# Nanobody variants against a molybdopterin synthase sulfur carrier subunit

The target is the molybdopterin synthase sulfur carrier subunit from Cerasicoccus.

Target sequence: MKSVTMLYFAQLSAQAGCAEERWETDVSSLQELFAELKQQHTWTLSLNKVRFARNDAFCAADESFDDGDVLAIMPPMSGG

Starting nanobody, numbered sequentially along the chain: QVQLQESGGGLVQAGGSLRLSCAASGSISSIDIMGWYRQAPGKQRELVAAIFREGHTFYANSVKGRFTISRDNAANTVYLQMNSLKPEDTAVYYCNVVLGIPGRPSGDYWGQGTQVTVSS

The two are predicted to dock like this:
Amino acid sequence: MKSVTMLYFAQLSAQAGCAEERWETDVSSLQELFAELKQQHTWTLSLNKVRFARNDAFCAADESFDDGDVLAIMPPMSGG
Amino acid sequence: QVQLQESGGGLVQAGGSLRLSCAASGSISSIDIMGWYRQAPGKQRELVAAIFREGHTFYANSVKGRFTISRDNAANTVYLQMNSLKPEDTAVYYCNVVLGIPGRPSGDYWGQGTQVTVSS
């Protein structure tokens, strides 16, 4: 069980109803985490339309994350 | 309507520095994300750096430690300080802003781009 800080921006924040939340999960990759969050928040954006950051660096959806990480999810800036 | 004005690009020798600026004007209610993208010839546009309303900053791994993004909320302006420039940083740099108004959909806006050329 990992506990992470999730940061949401733009339409993702609006649809989640919060800009920041603590999230507990057993999944190992950002793409699996996105699937959990998309179901919980009923996000309409698909995985290939969002960008991830882990702590202070952009990262790919197939990367893993650790307990205590700060993870950001943002929509594409060019229309999406 | 939001308009973005980029400046600060140019030609610089490897190891040099440039500072890009992008001022947003027009009907601005709230800017959630300000960021910089770049596109080199023959490549897809890539996200270089972003700064969020709360002050969080994020960088591409290829520029982390060399580039610093900042914003001036009073001027609705985002900056990119680019140090230790390399020839592979050569690209057109685009400013982008995303408005974040709860309960109202809003789009993102792009500048026209500013050329950065790093010679060896």
């Amino acid at each position: 069980m990992k506990s992470v800080t999730m940061l949401y921006f733009a339409q993702l924040s609006a649809q989640a109803g919060c800009a920041e939340e603590r999230w507990e999960t057993d999944v190992s990759s950002l793409q699996e985490l996105f699937a959990e969050l998309k179901q919980q928040h009923t996000w309409t954006l698909s995985l290939n339309k969002v960008r991830f950051a882990r702590n202070d660096a952009f990262c790919a959806a197939d990367e893993s994350f650790d307990d205590g990480d700060v993870l950001a999810i943002m929509p594409p800036m060019s229309g999406g | 309507q939001v308009q973005l004005q980029e400046s600060g690009g140019g030609l610089v020798q490897a190891g040099g520095s440039l500072r890009l600026s992008c001022a947003a004007s027009g009907s601005i209610s709230s800017i959630d994300i300000m960021g910089w993208y770049r596109q080199a010839p023959g490549k897809q546009r890539e996200l270089v750096a972003a700064i969020f309303r709360e002050g969080h900053t994020f960088y591409a791994n290829s520029v982390k430690g060399r580039f610093t993004i900042s914003r001036d909320n009073a001027a609705n302006t985002v900056y990119l300080q680019m140090n230790s420039l390399k020839p592979e940083d050569t690209a057109v740099y685009y400013c982008n802003v995303v408005l974040g108004i709860p309960g109202r959909p809003s789009g993102d806006y792009w500048g026209q781009g500013t050329q950065v050329t790093v010679s060896s």

Binding was never measured here, and every structure and outcome described comes from computational prediction.

## D32N + N96V

The starting nanobody is the first template, the design against which a variant is judged. Its D32, in CDR1, grazes target A10, while N96, in CDR3, rests against target M77.

The variant ranks far worse and cannot be placed confidently on the target. Removing a charge at 32 or substituting a branched, nonpolar group at 96 could each be responsible.

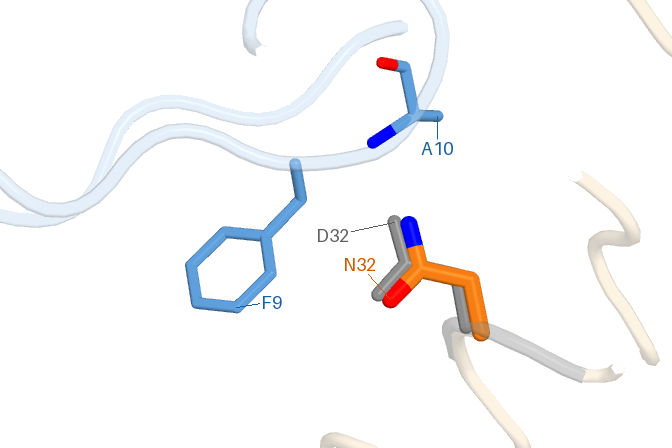
Binder mutation D32N near target F9 and A10, with the old side chain gray, the new one orange and target residues blue. These views use one predicted model apiece and draw its polar contacts as dashes; the discussion ignores those that don't recur across predictions.

## T57S + F58I

Both positions lie in CDR2. Binder T57 only brushes target D56, whereas binder F58 lies across target A53, D56, F58 and A72.

This pair underperforms in silico, and no reliable binding geometry emerges. The lost ring is the likelier cause, since isoleucine is hydrophobic but lacks a broad, flat face.

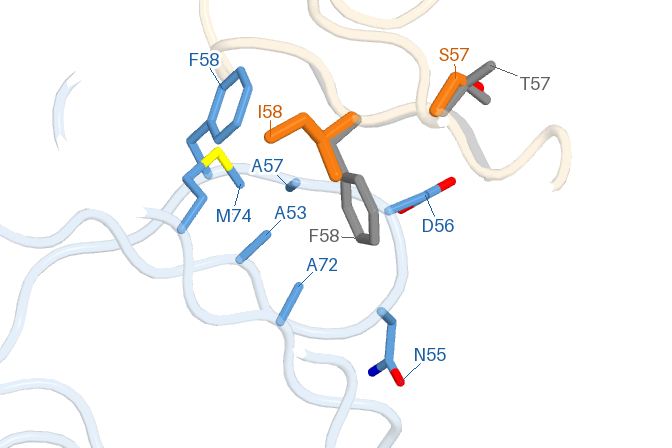
Binder T57S + F58I with target A53, D56, F58, A72 and M74.

## A50I

The methyl group of binder A50, in CDR2, scarcely reaches target F58 and M77.

The mutation is predicted to be beneficial and enters the template. I50 packs against both residues, probably filling space that alanine leaves empty. Elsewhere, binder D108 gains a hydrogen bond to target S78, while binder K64 loses its salt bridge to target D56 and binder V98 eases away from target M77.

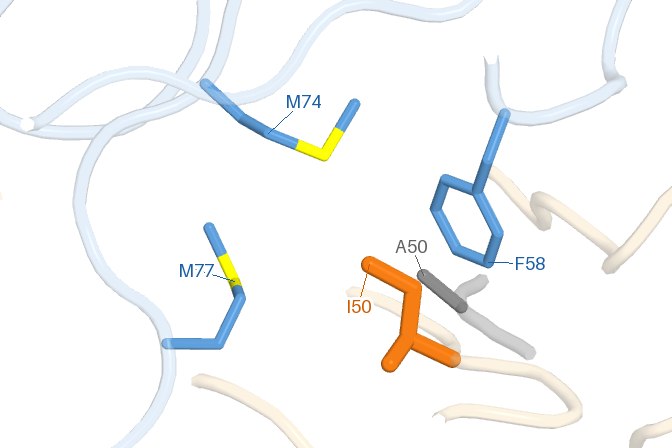
Binder A50I with target F58, M74 and M77.

## F52Y + D108A

Binder F52, in CDR2, sits against target F9 and M74. D108, in CDR3, contacts target S78 and hydrogen bonds to it.

The combination is predicted to be strongly deleterious, leaving the binding mode uncertain. Alanine cannot keep the side-chain hydrogen bond, a plausible cost, although the added hydroxyl at 52 may also contribute in this setting.

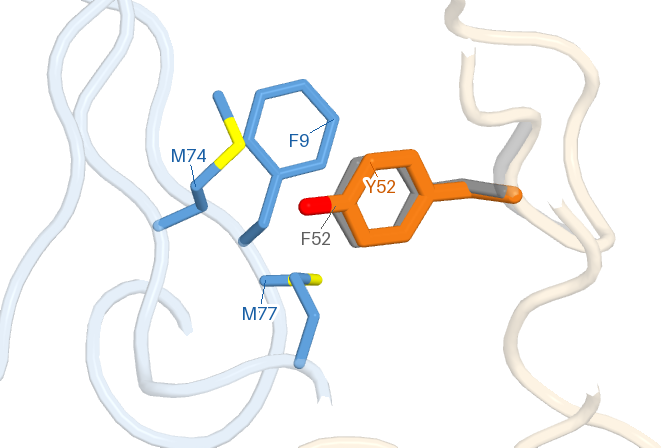
Binder F52Y with target F9, M74 and M77.

## F58V + N96S + V98L + D108H

In the current template, binder F58 covers target F9, A53, D56, F58, A72 and M74. Binder N96 skims target M77 and S78, V98 skims M77, and D108 retains its bond to S78.

The variant ranks much worse, with no dependable placement. Valine is probably too small to replace the ring at 58, but the accompanying CDR3 mutations prevent a firm assignment.

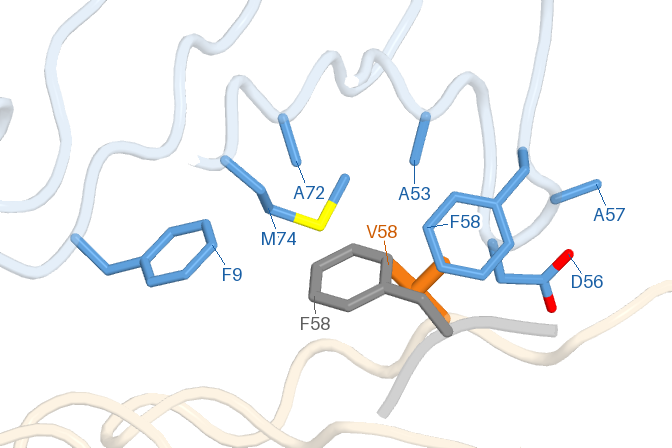
Binder F58V with target F9, A53, D56, F58, A72 and M74.

## D32E + P102Y

Binder D32 makes marginal contact with target A10, and P102, in CDR3, packs against the same residue.

The variant outperforms the template in silico, and both mutations are carried forward. Y102 spans target A10, Q11 and A14, while E32 has no persistent partner. The larger ring's reach onto the helix around Q11 is the more evident explanation, though neither mutation is tested alone.

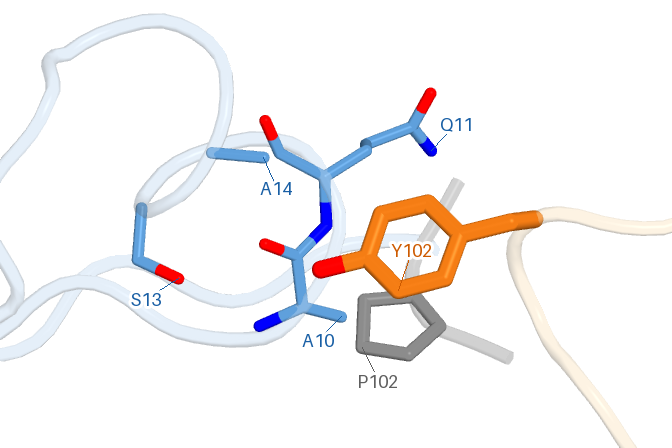
Binder P102Y with target A10, Q11, S13 and A14.

## I33F + G107E

Binder I33, in CDR1, lies just within reach of target M77. G107, in CDR3, makes no lasting contact.

Together the mutations are predicted to stabilize the complex, and both join the template. F33 packs on target M77, whose flexible thioether side chain suits an aromatic neighbor. E107 stays off the target, yet CDR3 engages further: G103 forms a backbone hydrogen bond with target Q11, R104 leans on Q11, and P105 meets target A10. Closer packing at M77 and a less flexible loop may both help.

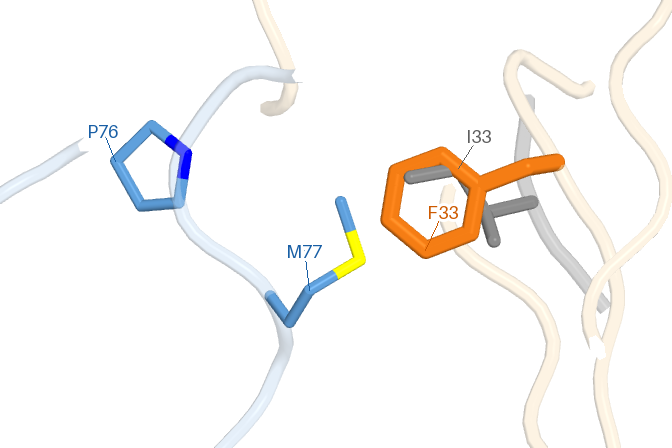
Binder I33F with target P76 and M77.

## F52Y + V98D

Binder F52 now touches target F9, M74 and M77, while V98 has no consistent partner.

This variant ranks worse. Y52 keeps F9 and M74 but loses M77, and D98 only grazes target S78. The recently gained contacts of binder G103, R104 and P105 disappear. One possibility is that the carboxylate, lacking a good partner in this arrangement, unsettles CDR3.

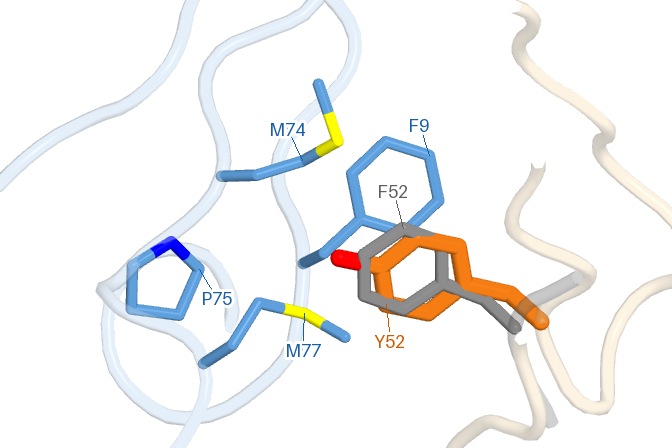
Binder F52Y with target F9, M74, P75 and M77.

## G103Y + R104Y

Both binder residues engage target Q11, G103 through a backbone hydrogen bond and R104 through packing.

The paired tyrosines are predicted to be deleterious. Y103 loses the hydrogen bond and hardly reaches Q11, and Y104 packs on target P76 instead. Binder Y102 picks up target A14, but P105 leaves target A10. Glycine may permit a backbone conformation that tyrosine disfavors.

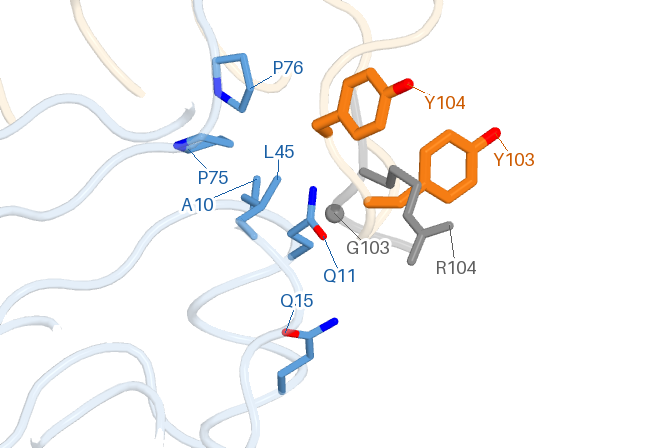
Binder G103Y + R104Y with target A10, Q11, P75 and P76.

## F33A + G35L + F52Y + V98D

Binder F33 packs on target M77, and F52 on target F9, M74 and M77. Neither G35, in CDR1, nor V98 holds a steady contact.

The variant ranks better and becomes the template with all four mutations. The nanobody shifts on the target. A33 falls out of contact, L35 takes over packing on M77, and Y52 keeps F9 and M74. D98 packs on M77 and hydrogen bonds to the backbone of target S78. Binder I50 releases M77, and G103 and R104 release target Q11.

F52Y + V98D underperformed on the same template, so adding F33A + G35L reverses the result. Moving hydrophobic bulk from 33 to 35 probably reseats the target's C-terminal tail where aspartate can reach its backbone.

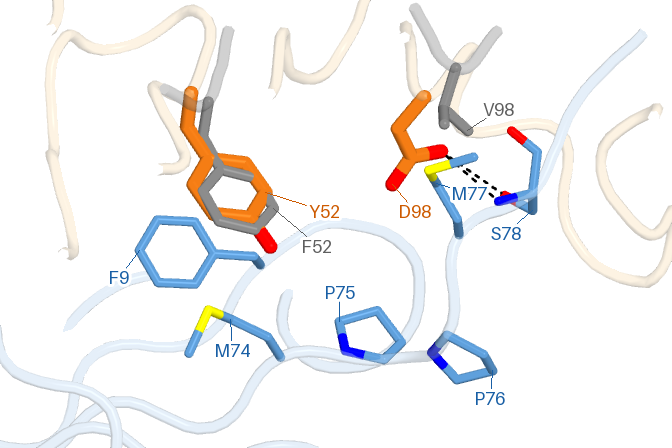
Binder F52Y and V98D with target F9, M74, M77 and S78.

## F58H + L99Y

Binder F58 still covers the target patch of F9, A53, D56, F58, A72 and M74. L99, in CDR3, brushes target S78.

A large destabilization is predicted, and the nanobody finds no convincing position. Histidine's smaller, more polar ring may suit this mostly nonpolar patch poorly, though added bulk at 99 could also interfere.

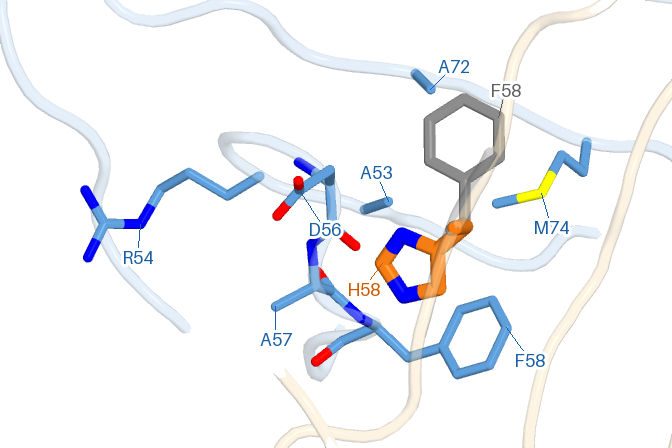
Binder F58H with target A53, D56, F58, A72 and M74.

## F58L + S106I

Leucine replaces binder F58 on that same patch, and isoleucine replaces S106, a CDR3 residue lying against target S78.

The variant underperforms severely in silico, with its orientation unresolved. Hydrophobicity alone appears insufficient at 58, although isoleucine might also crowd the target's tail.

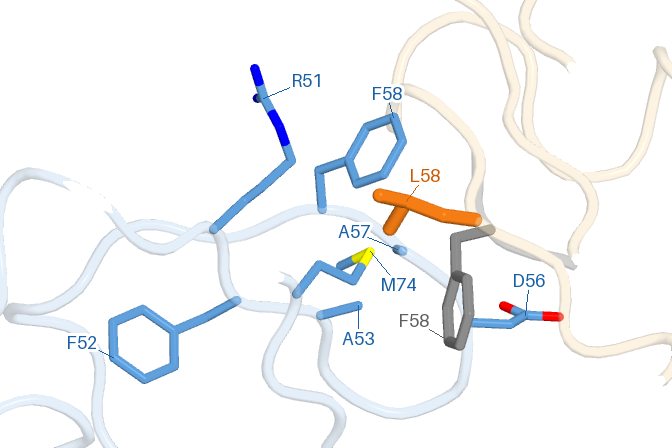
Binder F58L with target A53, D56, F58 and M74.

## D98Q + E107L

Binder D98 touches target M77 and bonds to the backbone of target S78. E107 has no stable contact.

These mutations rank far worse. The nanobody moves, leaving Q98 weakly touching target F9 and A10 and L107 still unengaged. Binder E32 loses its packing on target A10, and K64 its hydrogen bond to the backbone of target N55. The longer, neutral glutamine seems unable to hold the tail as aspartate does, though an indirect effect from 107 remains possible.

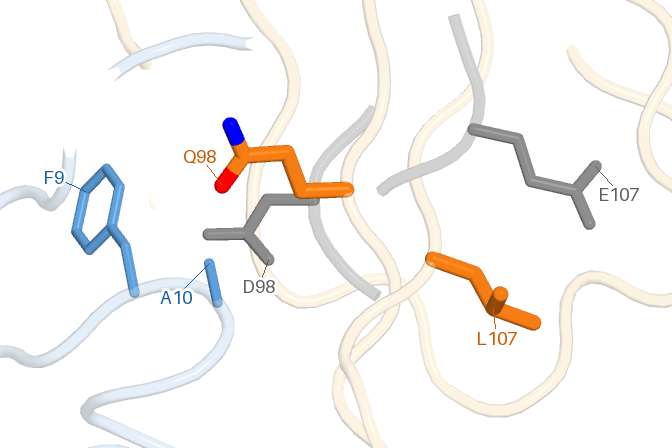
Binder D98Q + E107L with target F9 and A10.

## Y59H + N96K + G100D + Y102F

Binder Y59, in CDR2, forms backbone hydrogen bonds with target D56 and F58. In CDR3, N96 packs on target M77, G100 grazes target S78, and Y102 rests on target Q11.

The set is predicted to be markedly deleterious. H59 preserves the backbone bonds and F102 the Q11 contact. K96 trades M77 for a hydrogen bond to the S78 backbone, D100 has no partner, and binder I50 regains M77. These contacts do not explain so large a decline; placing new charges near the tail may be costly.

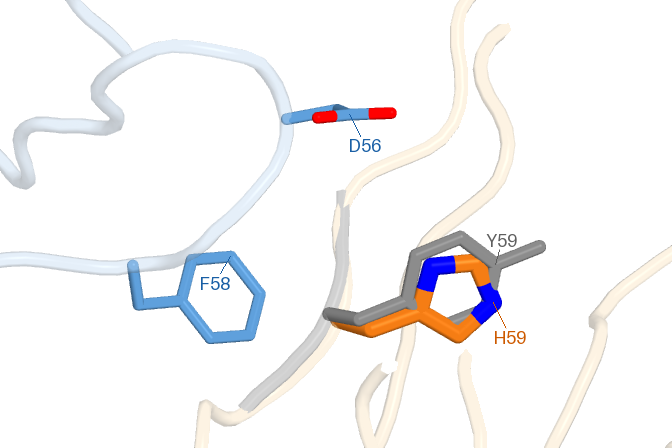
Binder Y59H with target D56 and F58.

## F58Y + S106R

Binder F58 occupies its usual patch, and S106 sits against target S78.

The pair ranks worse than the template. Y58 retains all the phenylalanine's partners, and R106 reaches target M77 as well as S78. However, binder E32, H56 and K64 lose their respective contacts with target A10, L7 and N55. The ring appears to preserve the local fit, while its hydroxyl or the long arginine may disturb the interface's edges.

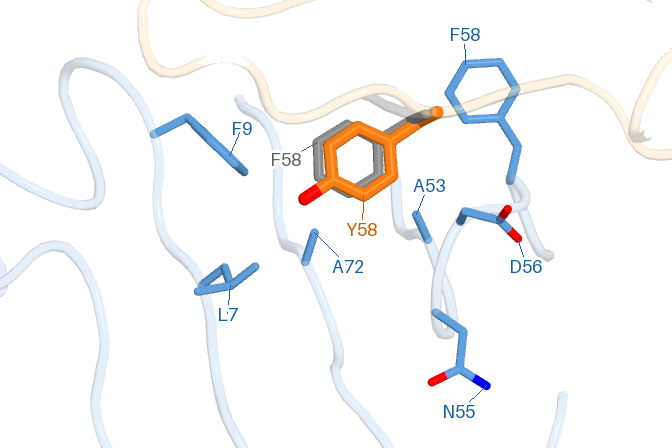
Binder F58Y with target L7, F9, A53, D56, F58 and A72.

## L99N

Binder L99 has only a glancing contact with target S78.

The mutation is predicted to be neutral, and the template keeps leucine. N99 has no regular partner. Binder framework residue Y37 gains a hydrogen bond to the backbone of target S78 and packs on G79, while binder I50 regains target M77 and E32 loses target A10. The leucine side chain probably contributes little.

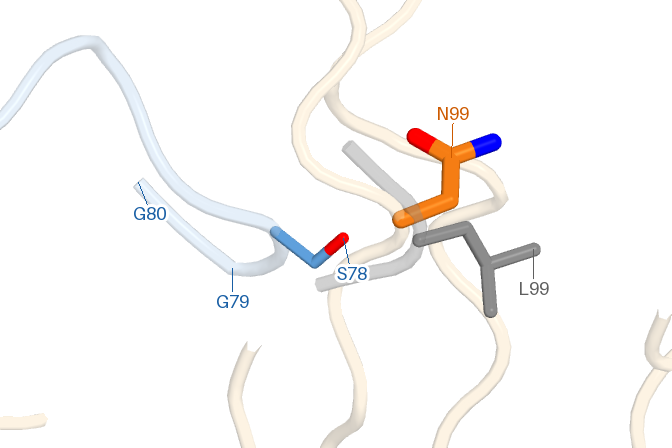
Binder L99N with target S78, G79 and G80.

## F58T

Threonine alone replaces binder F58, which contacts target F9, A53, D56, F58, A72 and M74.

The mutation is predicted to destabilize the complex greatly, and no trustworthy binding mode remains. With nothing else changed, this result isolates position 58: a small polar side chain probably leaves the nonpolar patch uncovered.

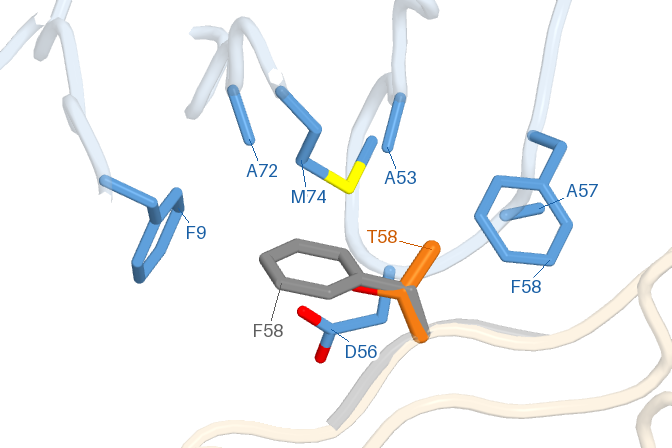
Binder F58T with target F9, A53, D56, F58, A72 and M74.

## The resulting design

The best design is the template established by F33A + G35L + F52Y + V98D. Relative to the start, it carries D32E + I33A + G35L + A50I + F52Y + V98D + P102Y + G107E. It ranks far better than the starting nanobody, and its interface is modelled with confidence.

Final sequence: QVQLQESGGGLVQAGGSLRLSCAASGSISSIEAMLWYRQAPGKQRELVAIIYREGHTFYANSVKGRFTISRDNAANTVYLQMNSLKPEDTAVYYCNVDLGIYGRPSEDYWGQGTQVTVSS

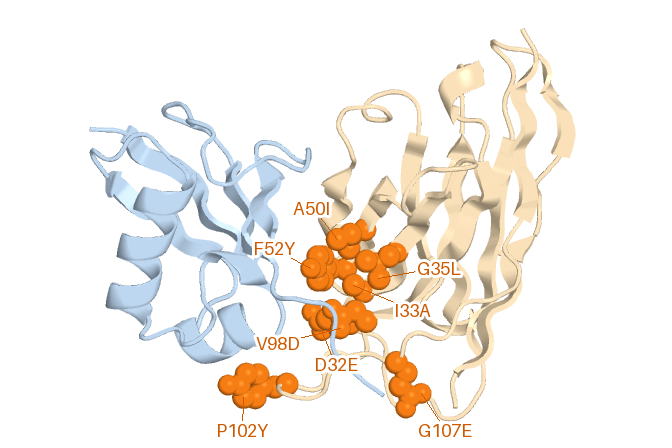
The final complex, with the target pale blue, the binder pale orange and side chains that differ from the start as orange spheres.

## What the target wants from a binder

The predictions favor large nonpolar side chains over the target's strands and the adjoining loop. Binder F58 is central, supported by L47 and I50 against target F58, an aromatic ring at 52 against target F9 and M74, and H56 against target L7 and F9. Along the edge, binder Y59 and N61 hydrogen bond to the target backbone, and K64 forms a salt bridge with target D56.

At the target's tail, the predictions favor hydrophobic packing on M77 combined with polar contacts to the backbone. Binder L35, N96 and D98 surround M77, and the short acidic D98 bonds to S78, an arrangement seen only with the remodeled CDR1. Binder S106 rests on target S78, and R104 engages G79 and G80. An aromatic residue at 102 covers target Q11.

The predictions argue most clearly against replacing binder F58, especially with a smaller side chain. Variants that change N96, lengthen D98, remove the acid at 108 or add bulk at 103 or 106 also rank worse, though always alongside other mutations.